The surface we are looking at is made of helices and loops: a stretch at the N-terminus, the helix just after it, and a patch later in the chain where aromatic and polar side chains mingle. It belongs to a DUF4015 domain-containing protein from a marine sediment metagenome, and our sequence may be just one domain of it.

Here is the target: MNSPDWYSPDSIDYSSSQIIWLMPHLQDIKTGFWPPRHSEVGYSGSSKGRVINKEAKFTKPCIVAAELEVKIEKQGLDGILLEYIYSNPQNYYENVQHVANALRVPTDEIFQRMRKTLERMTQ

And here is the starting binder, an antibody Fv: VH: EVQLLESGGGLVQPGGSLRLSCAASGLDLDDYDMTWVRQAPGKGLEWVSGIHIGGAYTYYADSVKGRFTISRDNSKNTLYLQMNSLRAEDTAVYYCAKDGYEPDKKGYWGQGTLVTVSS VL: DIQMTQSPSSLSASVGDRVTITCRSSQGISSLLAWYQQKPEKAPQSLIYAASSLHSGVPSRFSGSGSGTDFTLTISNLQPEDFATYYCQQYSKYPWTFGGGTKVEIK

Predicted starting complex, target first:
Amino acid sequence: MNSPDWYSPDSIDYSSSQIIWLMPHLQDIKTGFWPPRHSEVGYSGSSKGRVINKEAKFTKPCIVAAELEVKIEKQGLDGILLEYIYSNPQNYYENVQHVANALRVPTDEIFQRMRKTLERMTQ
Amino acid sequence: EVQLLESGGGLVQPGGSLRLSCAASGLDLDDYDMTWVRQAPGKGLEWVSGIHIGGAYTYYADSVKGRFTISRDNSKNTLYLQMNSLRAEDTAVYYCAKDGYEPDKKGYWGQGTLVTVSS
Amino acid sequence: DIQMTQSPSSLSASVGDRVTITCRSSQGISSLLAWYQQKPEKAPQSLIYAASSLHSGVPSRFSGSGSGTDFTLTISNLQPEDFATYYCQQYSKYPWTFGGGTKVEIK
Repeated sequence: MNSPDWYSPDSIDYSSSQIIWLMPHLQDIKTGFWPPRHSEVGYSGSSKGRVINKEAKFTKPCIVAAELEVKIEKQGLDGILLEYIYSNPQNYYENVQHVANALRVPTDEIFQRMRKTLERMTQ
Repeated sequence: EVQLLESGGGLVQPGGSLRLSCAASGLDLDDYDMTWVRQAPGKGLEWVSGIHIGGAYTYYADSVKGRFTISRDNSKNTLYLQMNSLRAEDTAVYYCAKDGYEPDKKGYWGQGTLVTVSS
Repeated sequence: DIQMTQSPSSLSASVGDRVTITCRSSQGISSLLAWYQQKPEKAPQSLIYAASSLHSGVPSRFSGSGSGTDFTLTISNLQPEDFATYYCQQYSKYPWTFGGGTKVEIK
């Protein structure tokens, strides 16, 4: 049985799926916190009491965050929209609707722009 | 062309476990929110669980939280529902479904698999 | 969680009639509401998304309207194949939720 997707810092190659996966975690990753694998045994590894390991654990997440932020910045407005839409996946469809309303375009245009933006970011 | 095919239903005693499978063809499960929806005999539809695009988050109805686990295997393009601590009120036909809330994408439902929880 | 209240629970109508089914959410969901049709012993089928957008292949006699908390499915010129149970569902926030259903029966 496989769990929900999880990626180690070393496995990140910025596929579309990985970019989507990273977005909700970006603020934590910027501080050196990498999301734990859900099924890790023996750790009460909730957010409380986290310690950034200055030796190694801090460096990899921060590099991934910096690289992702550069990719977002290169996309201009579409990068800002993508970050807004994918950072709160509980509200994904609501986020798309809000963007469509703000830009006064149909939601289909937003879905298409986000797909194209993701494709550009994987290159 | 797109097919969702559920399997793994059957008769199980209360407290038992069962794993449902939903094999997909004609689409990549990783591109969509996928859900399990159930329907008790003679009753309406009840949303059970969902897995978000990209797979980072899973969601559950309160009635099944802590007992059911949704997952997927992208290499087999298959969605799963692990059901533990089954109760009589879990008796239902279980459907897997792909969202259809985008203009260029259709929603698809499987035909369902029956789970009966009975002494 | 967002509750969806659907009414009526059942109705009887004749071929050719105009039928209206309502769905109300417990909090605002914008236009993030879908409608489904289910015939006996069959899986549900998608009719409408985004409150008012018809899925491809759905006859134009089906229409949806509403936003915020109050939504309506209308079937104009009811046909024999339209006798089914209809469900609304919000997809604004997880967990997604269905209305209780409306059974449309032939008079």

Every structure you will hear about is computed, and so is every effect on binding; nothing is measured. Binder residues carry HC or LC, for heavy or light chain, and residues without a prefix are the target's. Numbering runs sequentially along each chain, without an antibody scheme. Each candidate is made from the working design, our best so far, and compared with it.

We begin in CDR-L3 with LC Ser92→Asp. Relative to the working design, this mutation is predicted to disfavor complex formation. The serine only grazes the target's Gln90, Asn91 and Glu94, whereas the aspartate sets a negative charge beside Glu94. Repulsion is the likely cost, and hydrogen bonds to Gln90 and Asp5 disappear as well. We keep the serine.

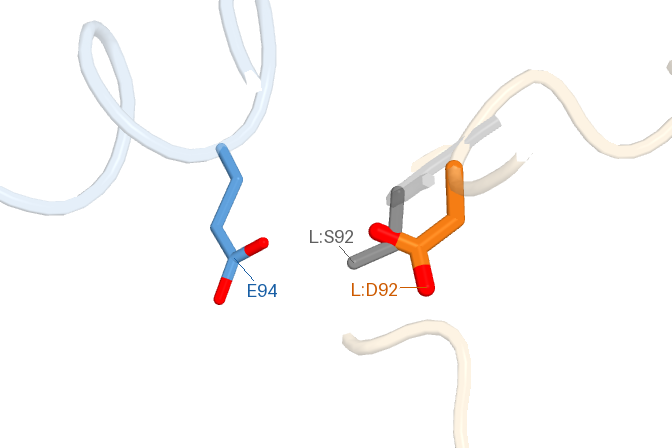
LC Ser92→Asp beside the target's Glu94, with the old side chain in gray, the new one in orange and target residues in blue. Each close-up shows one of several predicted models, with close polar atoms joined by dashes; the text goes by what most predictions agree on, which may be fewer bonds.

The sequence containing LC Leu32→Tyr is predicted to bind far more loosely. This CDR-L1 leucine rests against the target's Tyr93 and Glu94, and with tyrosine there the complex cannot be placed with confidence. A long, rigid ring may be too much for the space, though we have no reliable structure to check that against. Leucine stays.

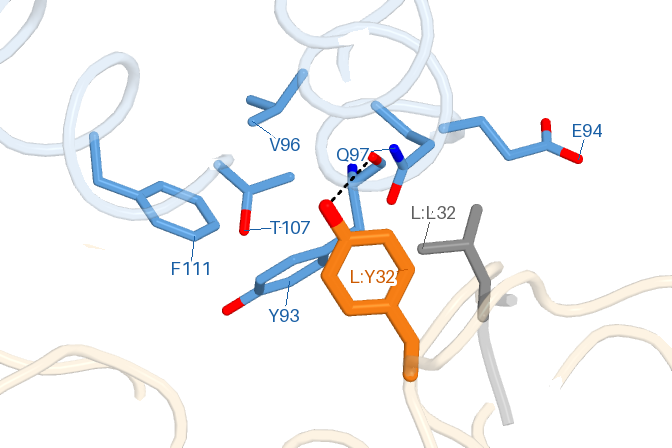
LC Leu32→Tyr with the target's Tyr93, Glu94, Val96, Gln97, Thr107 and Phe111.

For the HC Asp104→Glu variant, the predicted strength of binding persists. The aspartate, in CDR-H3, sits near another acid, the target's Asp108, while the longer glutamate makes no lasting contact. You might expect that separation to help, but the repulsion seems to cost little, and we leave the design alone.

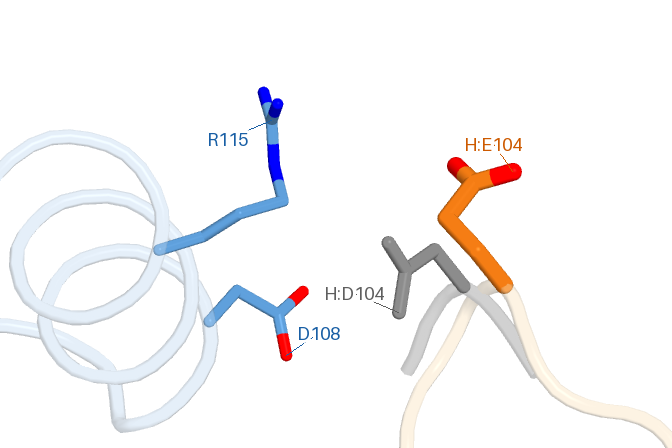
HC Asp104→Glu with the target's Asp108 and Arg115.

HC Asp30→Asn, in CDR-H1, likewise seems to leave modelled complex formation unaffected. The aspartate lies near the target's Asp5; asparagine drops the charge and finds no regular partner. Again, easing a possible clash of charges earns nothing, so the starting sequence remains our working design.

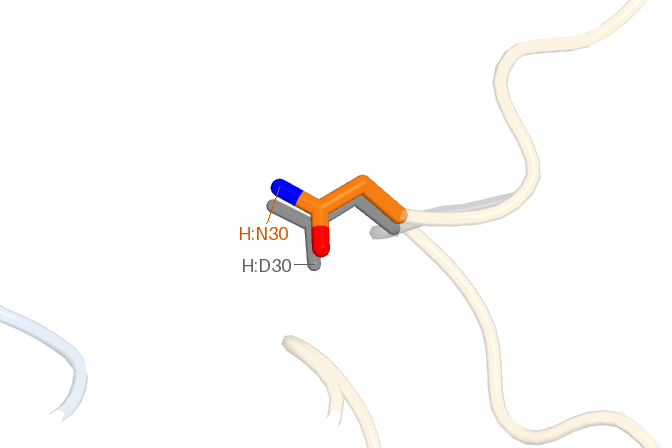
HC Asp30→Asn, with the old binder laid onto the new pose and no target residue close enough to be drawn.

The candidate containing HC Asp33→Thr is predicted to bind more tightly. In this CDR-H1 position, aspartate only brushes the target's Tyr93, while threonine hydrogen-bonds to it. CDR-H2 adjusts too: HC Gly55 loses its backbone bond to Asp5, but the HC Gly54 backbone bonds to Ser17 and HC Ala56 meets Ile20. A small, uncharged side chain plausibly makes a better neighbor for an aromatic ring than a carboxylate does. This becomes the working design.

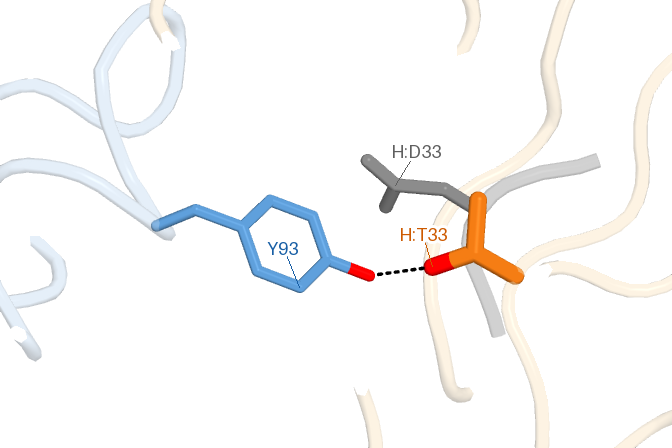
HC Asp33→Thr beside the target's Tyr93.

At the same position, for the HC Thr33→Phe variant, the computed strength of binding shrinks. Phenylalanine gives up the hydrogen bond and, despite its size, hardly reaches the target's Tyr93. HC Tyr57 also leaves Trp21, and bonds to Gln90 are lost from both chains. I read that as bulk unsettling the surrounding loops. We keep threonine.

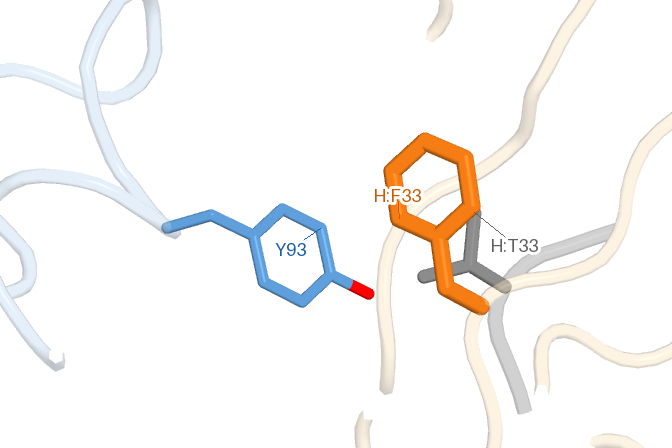
HC Thr33→Phe beside the target's Tyr93.

Relative to the working design, HC Ala56→Ser is predicted to favor complex formation strongly. This CDR-H2 alanine lies against the target's Ile20 and Trp21. Serine keeps the Trp21 contact and uses its hydroxyl to bond to the backbone of Pro4. Around it, HC Tyr57 lets go of Ile20 and bonds to His25, HC His52 contacts Pro89, and the framework's HC Asn74 bonds to Ser3. A hydroxyl that takes up little room appears to anchor the target's N-terminal loop, and we carry it forward.

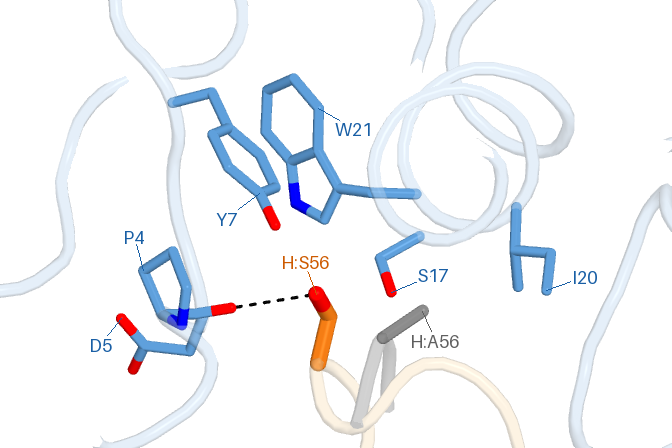
HC Ala56→Ser among the target's Pro4, Asp5, Tyr7, Ser17, Ile20 and Trp21.

The sequence containing HC Ser56→Phe/LC Leu32→Lys/LC Ser92→Glu is predicted to bind much more loosely. No dependable arrangement of the complex emerges, so we know only what was there before: HC Ser56 at the target's Pro4 and Trp21, LC Leu32 against Tyr93, Glu94 and Gln97, and LC Ser92 now hydrogen-bonded to Glu94. Crowding, a lost hydrophobic contact and repulsion are all plausible, but we cannot separate them. None of these mutations is kept.

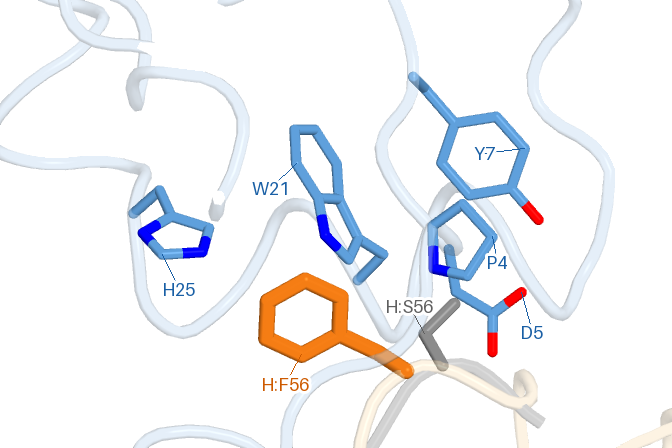
HC Ser56→Phe with the target's Pro4, Asp5, Tyr7, Trp21 and His25.

For the HC Glu102→Val variant, predicted binding strength falls. Both side chains lean on the target's Phe111 from CDR-H3, so the local contact does not explain it. The visible losses are distant, where the framework's HC Asp73 and HC Asn74 release Met1 and Ser3. Glutamate stays.

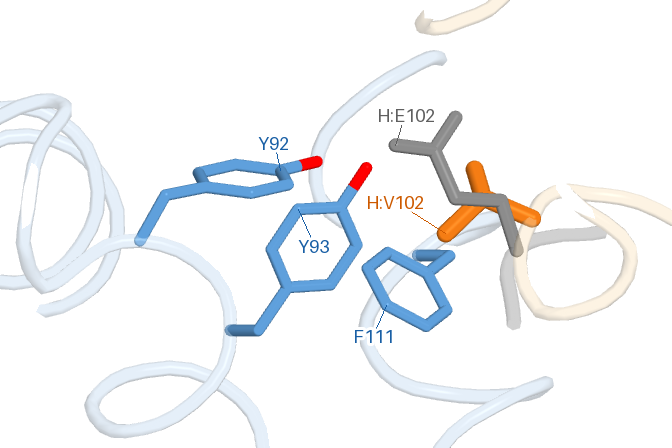
HC Glu102→Val with the target's Tyr92, Tyr93 and Phe111.

Further along CDR-H3, HC Lys105→Thr appears to leave computed complex formation much as it is. The lysine forms a salt bridge with the target's Asp108, and threonine has no consistent contact. The bridge may be worth little because water competes for both charges. With nothing gained, we retain lysine.

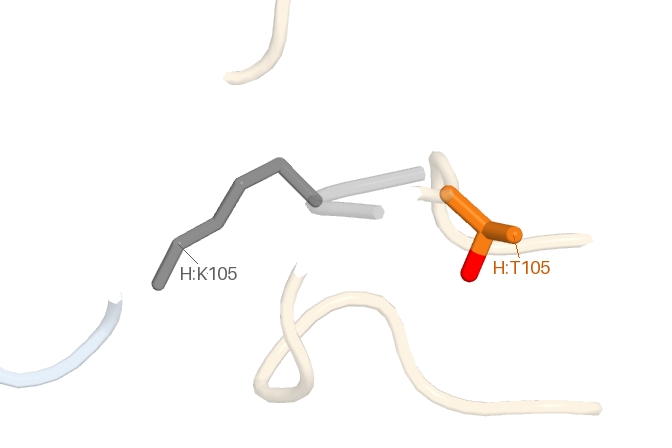
HC Lys105→Thr, with the old binder laid onto the new pose and no target residue near enough to be drawn.

The candidate containing HC Thr33→Val/HC Glu102→Gly/LC Tyr94→Phe is predicted to bind with about the same tightness. Valine replaces the hydrogen bond to the target's Tyr93 with nonpolar contact, and glycine only skims Phe111. Phenylalanine still lies against Gln90 and bonds to it through the backbone, which needs no side-chain hydroxyl. Elsewhere HC Asp99 gains contact with Tyr93, while links to Pro4 and Met1 go. Gains and losses may be cancelling, and the working design stands.

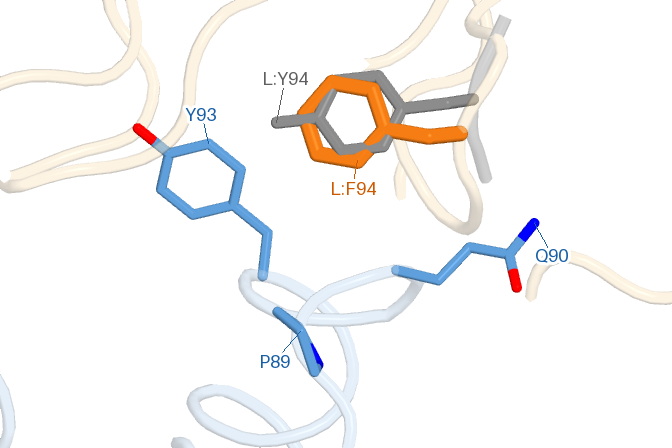
LC Tyr94→Phe with the target's Pro89, Gln90 and Tyr93.

For the LC Tyr91→Leu variant, the modelled strength of binding holds. Leucine sits against the target's Tyr93 as the CDR-L3 tyrosine does, suggesting that hydrophobic surface is enough here. HC Tyr101 picks up Gln97 and Phe111, while HC Thr33 and HC Asn74 lose their hydrogen bonds. So the threonine's bond may not be its whole contribution. We stay with LC Tyr91.

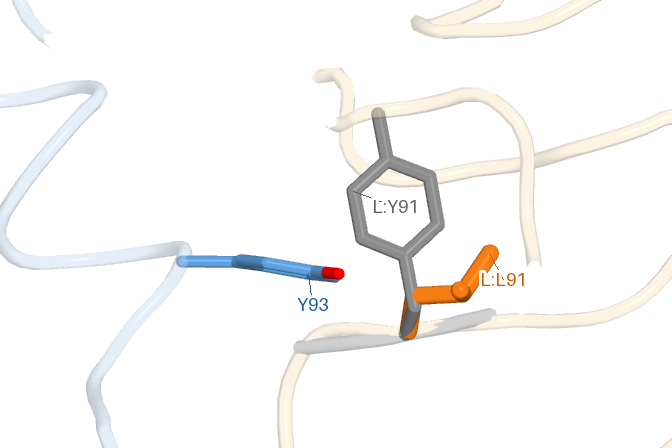
LC Tyr91→Leu beside the target's Tyr93.

Compared with the working design, HC Tyr57→His/HC Tyr101→His/HC Glu102→Gly is predicted to disfavor complex formation. HC His57 still touches the target's Pro24 and Pro89, but lacks the tyrosine's contact with Trp21 and its bonds to the Trp21 backbone and His25. HC His101 remains against Tyr93, and the glycine trades Phe111 for a backbone bond to Tyr93. The binder shifts, gaining a salt bridge from HC Arg72 to Asp5 but losing the bonds from HC Thr33 and HC Ser56. The shorter ring at HC 57 is a reasonable suspect, though it is not isolated. We discard the set.

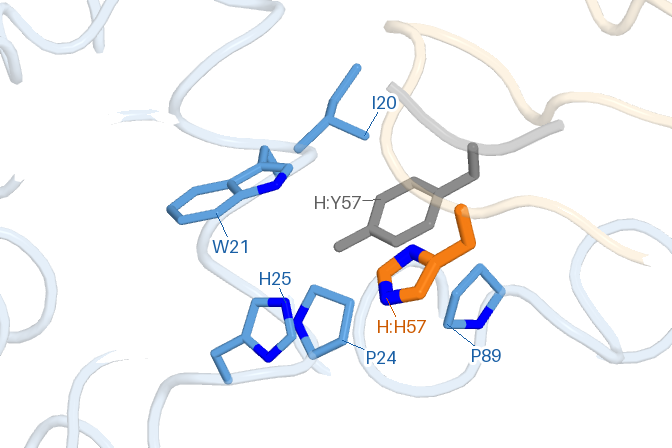
HC Tyr57→His with the target's Ile20, Trp21, Pro24, His25 and Pro89.

The sequence containing HC Thr33→Glu/HC Gly55→Leu/LC Ser92→Asn is predicted to bind far less tightly. Glutamate touches the target's Tyr93 without the hydrogen bond, asparagine touches Glu94 without the serine's bond, and leucine, like glycine, scarcely meets Ser3 and Pro4. HC His52 also loses Pro89. Putting an acid back beside Tyr93 could be costly, as could removing a flexible glycine from CDR-H2, but the blame cannot be divided. The working design is unchanged.

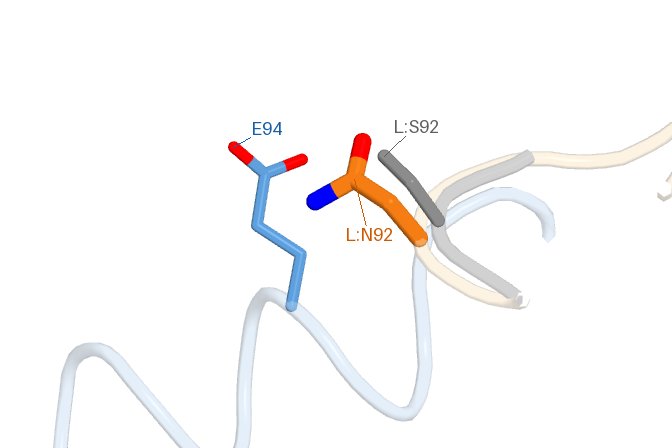
LC Ser92→Asn beside the target's Glu94.

For the HC His52→Met/HC Gly100→Glu/LC Trp96→Phe variant, the predicted strength of binding grows. Methionine keeps the histidine's contacts with the target's Pro89 and Tyr92 and also reaches Tyr86. Phenylalanine meets Tyr93 as tryptophan does, and HC 100 stays out of regular contact either way. HC Thr33 now nestles against Tyr92 and Tyr93, although HC Asp99 loses its bond to Tyr93 and HC Glu102 comes near Asp108. A closer hydrophobic fit around the tyrosines is my inference, with the credit belonging to the group. All three mutations enter the working design.

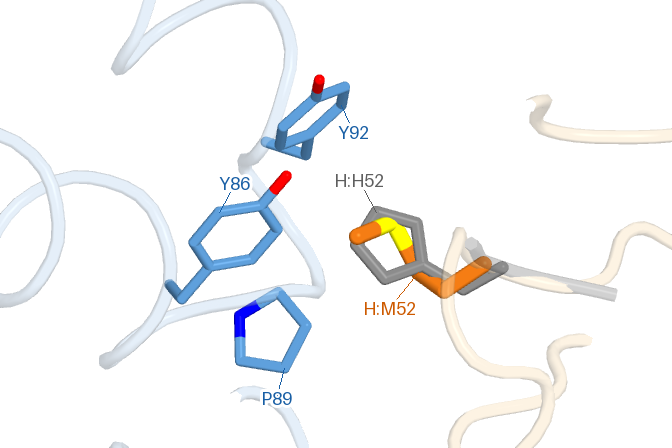
HC His52→Met with the target's Tyr86, Pro89 and Tyr92.

Relative to that design, HC Asp99→Thr is predicted to disfavor complex formation sharply. Either residue makes only glancing contact with the target's Tyr93, which tells us little. Yet HC Thr33 loses its close fit against Tyr92 and Tyr93, and HC Ile53 leaves Ile20. New contacts, including a salt bridge from LC Lys93 to Glu94, do not compensate. Perhaps the aspartate, at the base of CDR-H3, holds the loops in shape. We keep it.

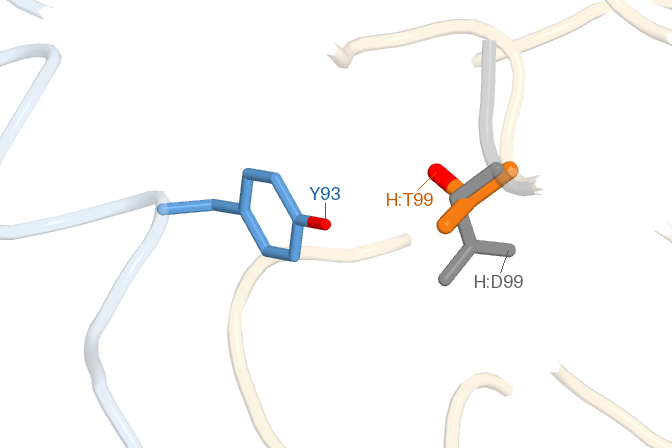
HC Asp99→Thr beside the target's Tyr93.

The best design, then, carries HC Asp33→Thr/HC His52→Met/HC Ala56→Ser/HC Gly100→Glu/LC Trp96→Phe. Its interface is modelled with confidence, and it is predicted to bind far better than the start.

Here is its sequence: VH: EVQLLESGGGLVQPGGSLRLSCAASGLDLDDYTMTWVRQAPGKGLEWVSGIMIGGSYTYYADSVKGRFTISRDNSKNTLYLQMNSLRAEDTAVYYCAKDEYEPDKKGYWGQGTLVTVSS VL: DIQMTQSPSSLSASVGDRVTITCRSSQGISSLLAWYQQKPEKAPQSLIYAASSLHSGVPSRFSGSGSGTDFTLTISNLQPEDFATYYCQQYSKYPFTFGGGTKVEIK

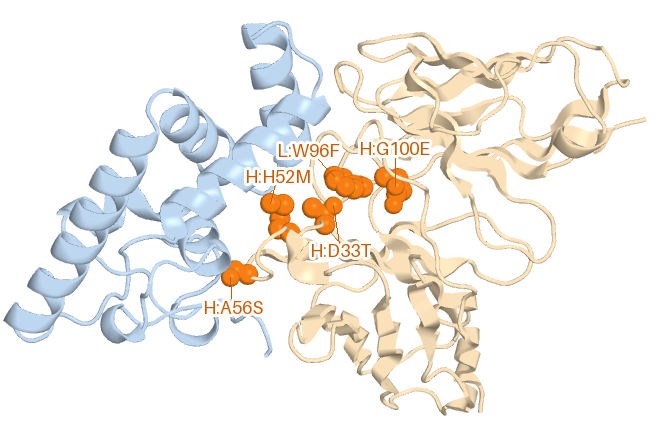
The whole final complex, with the target in pale blue, the binder in pale orange and side chains that differ from the start as orange spheres.

So what does this target want? Around its Tyr92 and Tyr93, the predictions favor a small, uncharged residue at HC 33, with hydrophobic company from HC Tyr101, LC Leu32, LC 91 and LC 96. Methionine at HC 52 and phenylalanine at LC 96 are supported only as part of a set, together with HC Glu100. Toward the N-terminus, they favor serine at HC 56, bonding to the Pro4 backbone, beside HC Tyr57 spanning Trp21, Pro24 and His25. HC Tyr59 and the backbone of LC 94 hold Gln90.

The predictions argue against bulky rings at HC 33 and LC 32, an acid at LC 92 facing Glu94, valine at HC 102, and trading away HC Asp99, however slight its contact looks. Adjusting the charged residues at HC 30, HC 104 and HC 105 changes little. What they reward is a compact fit around the target's tyrosines and well-placed hydroxyls on small side chains.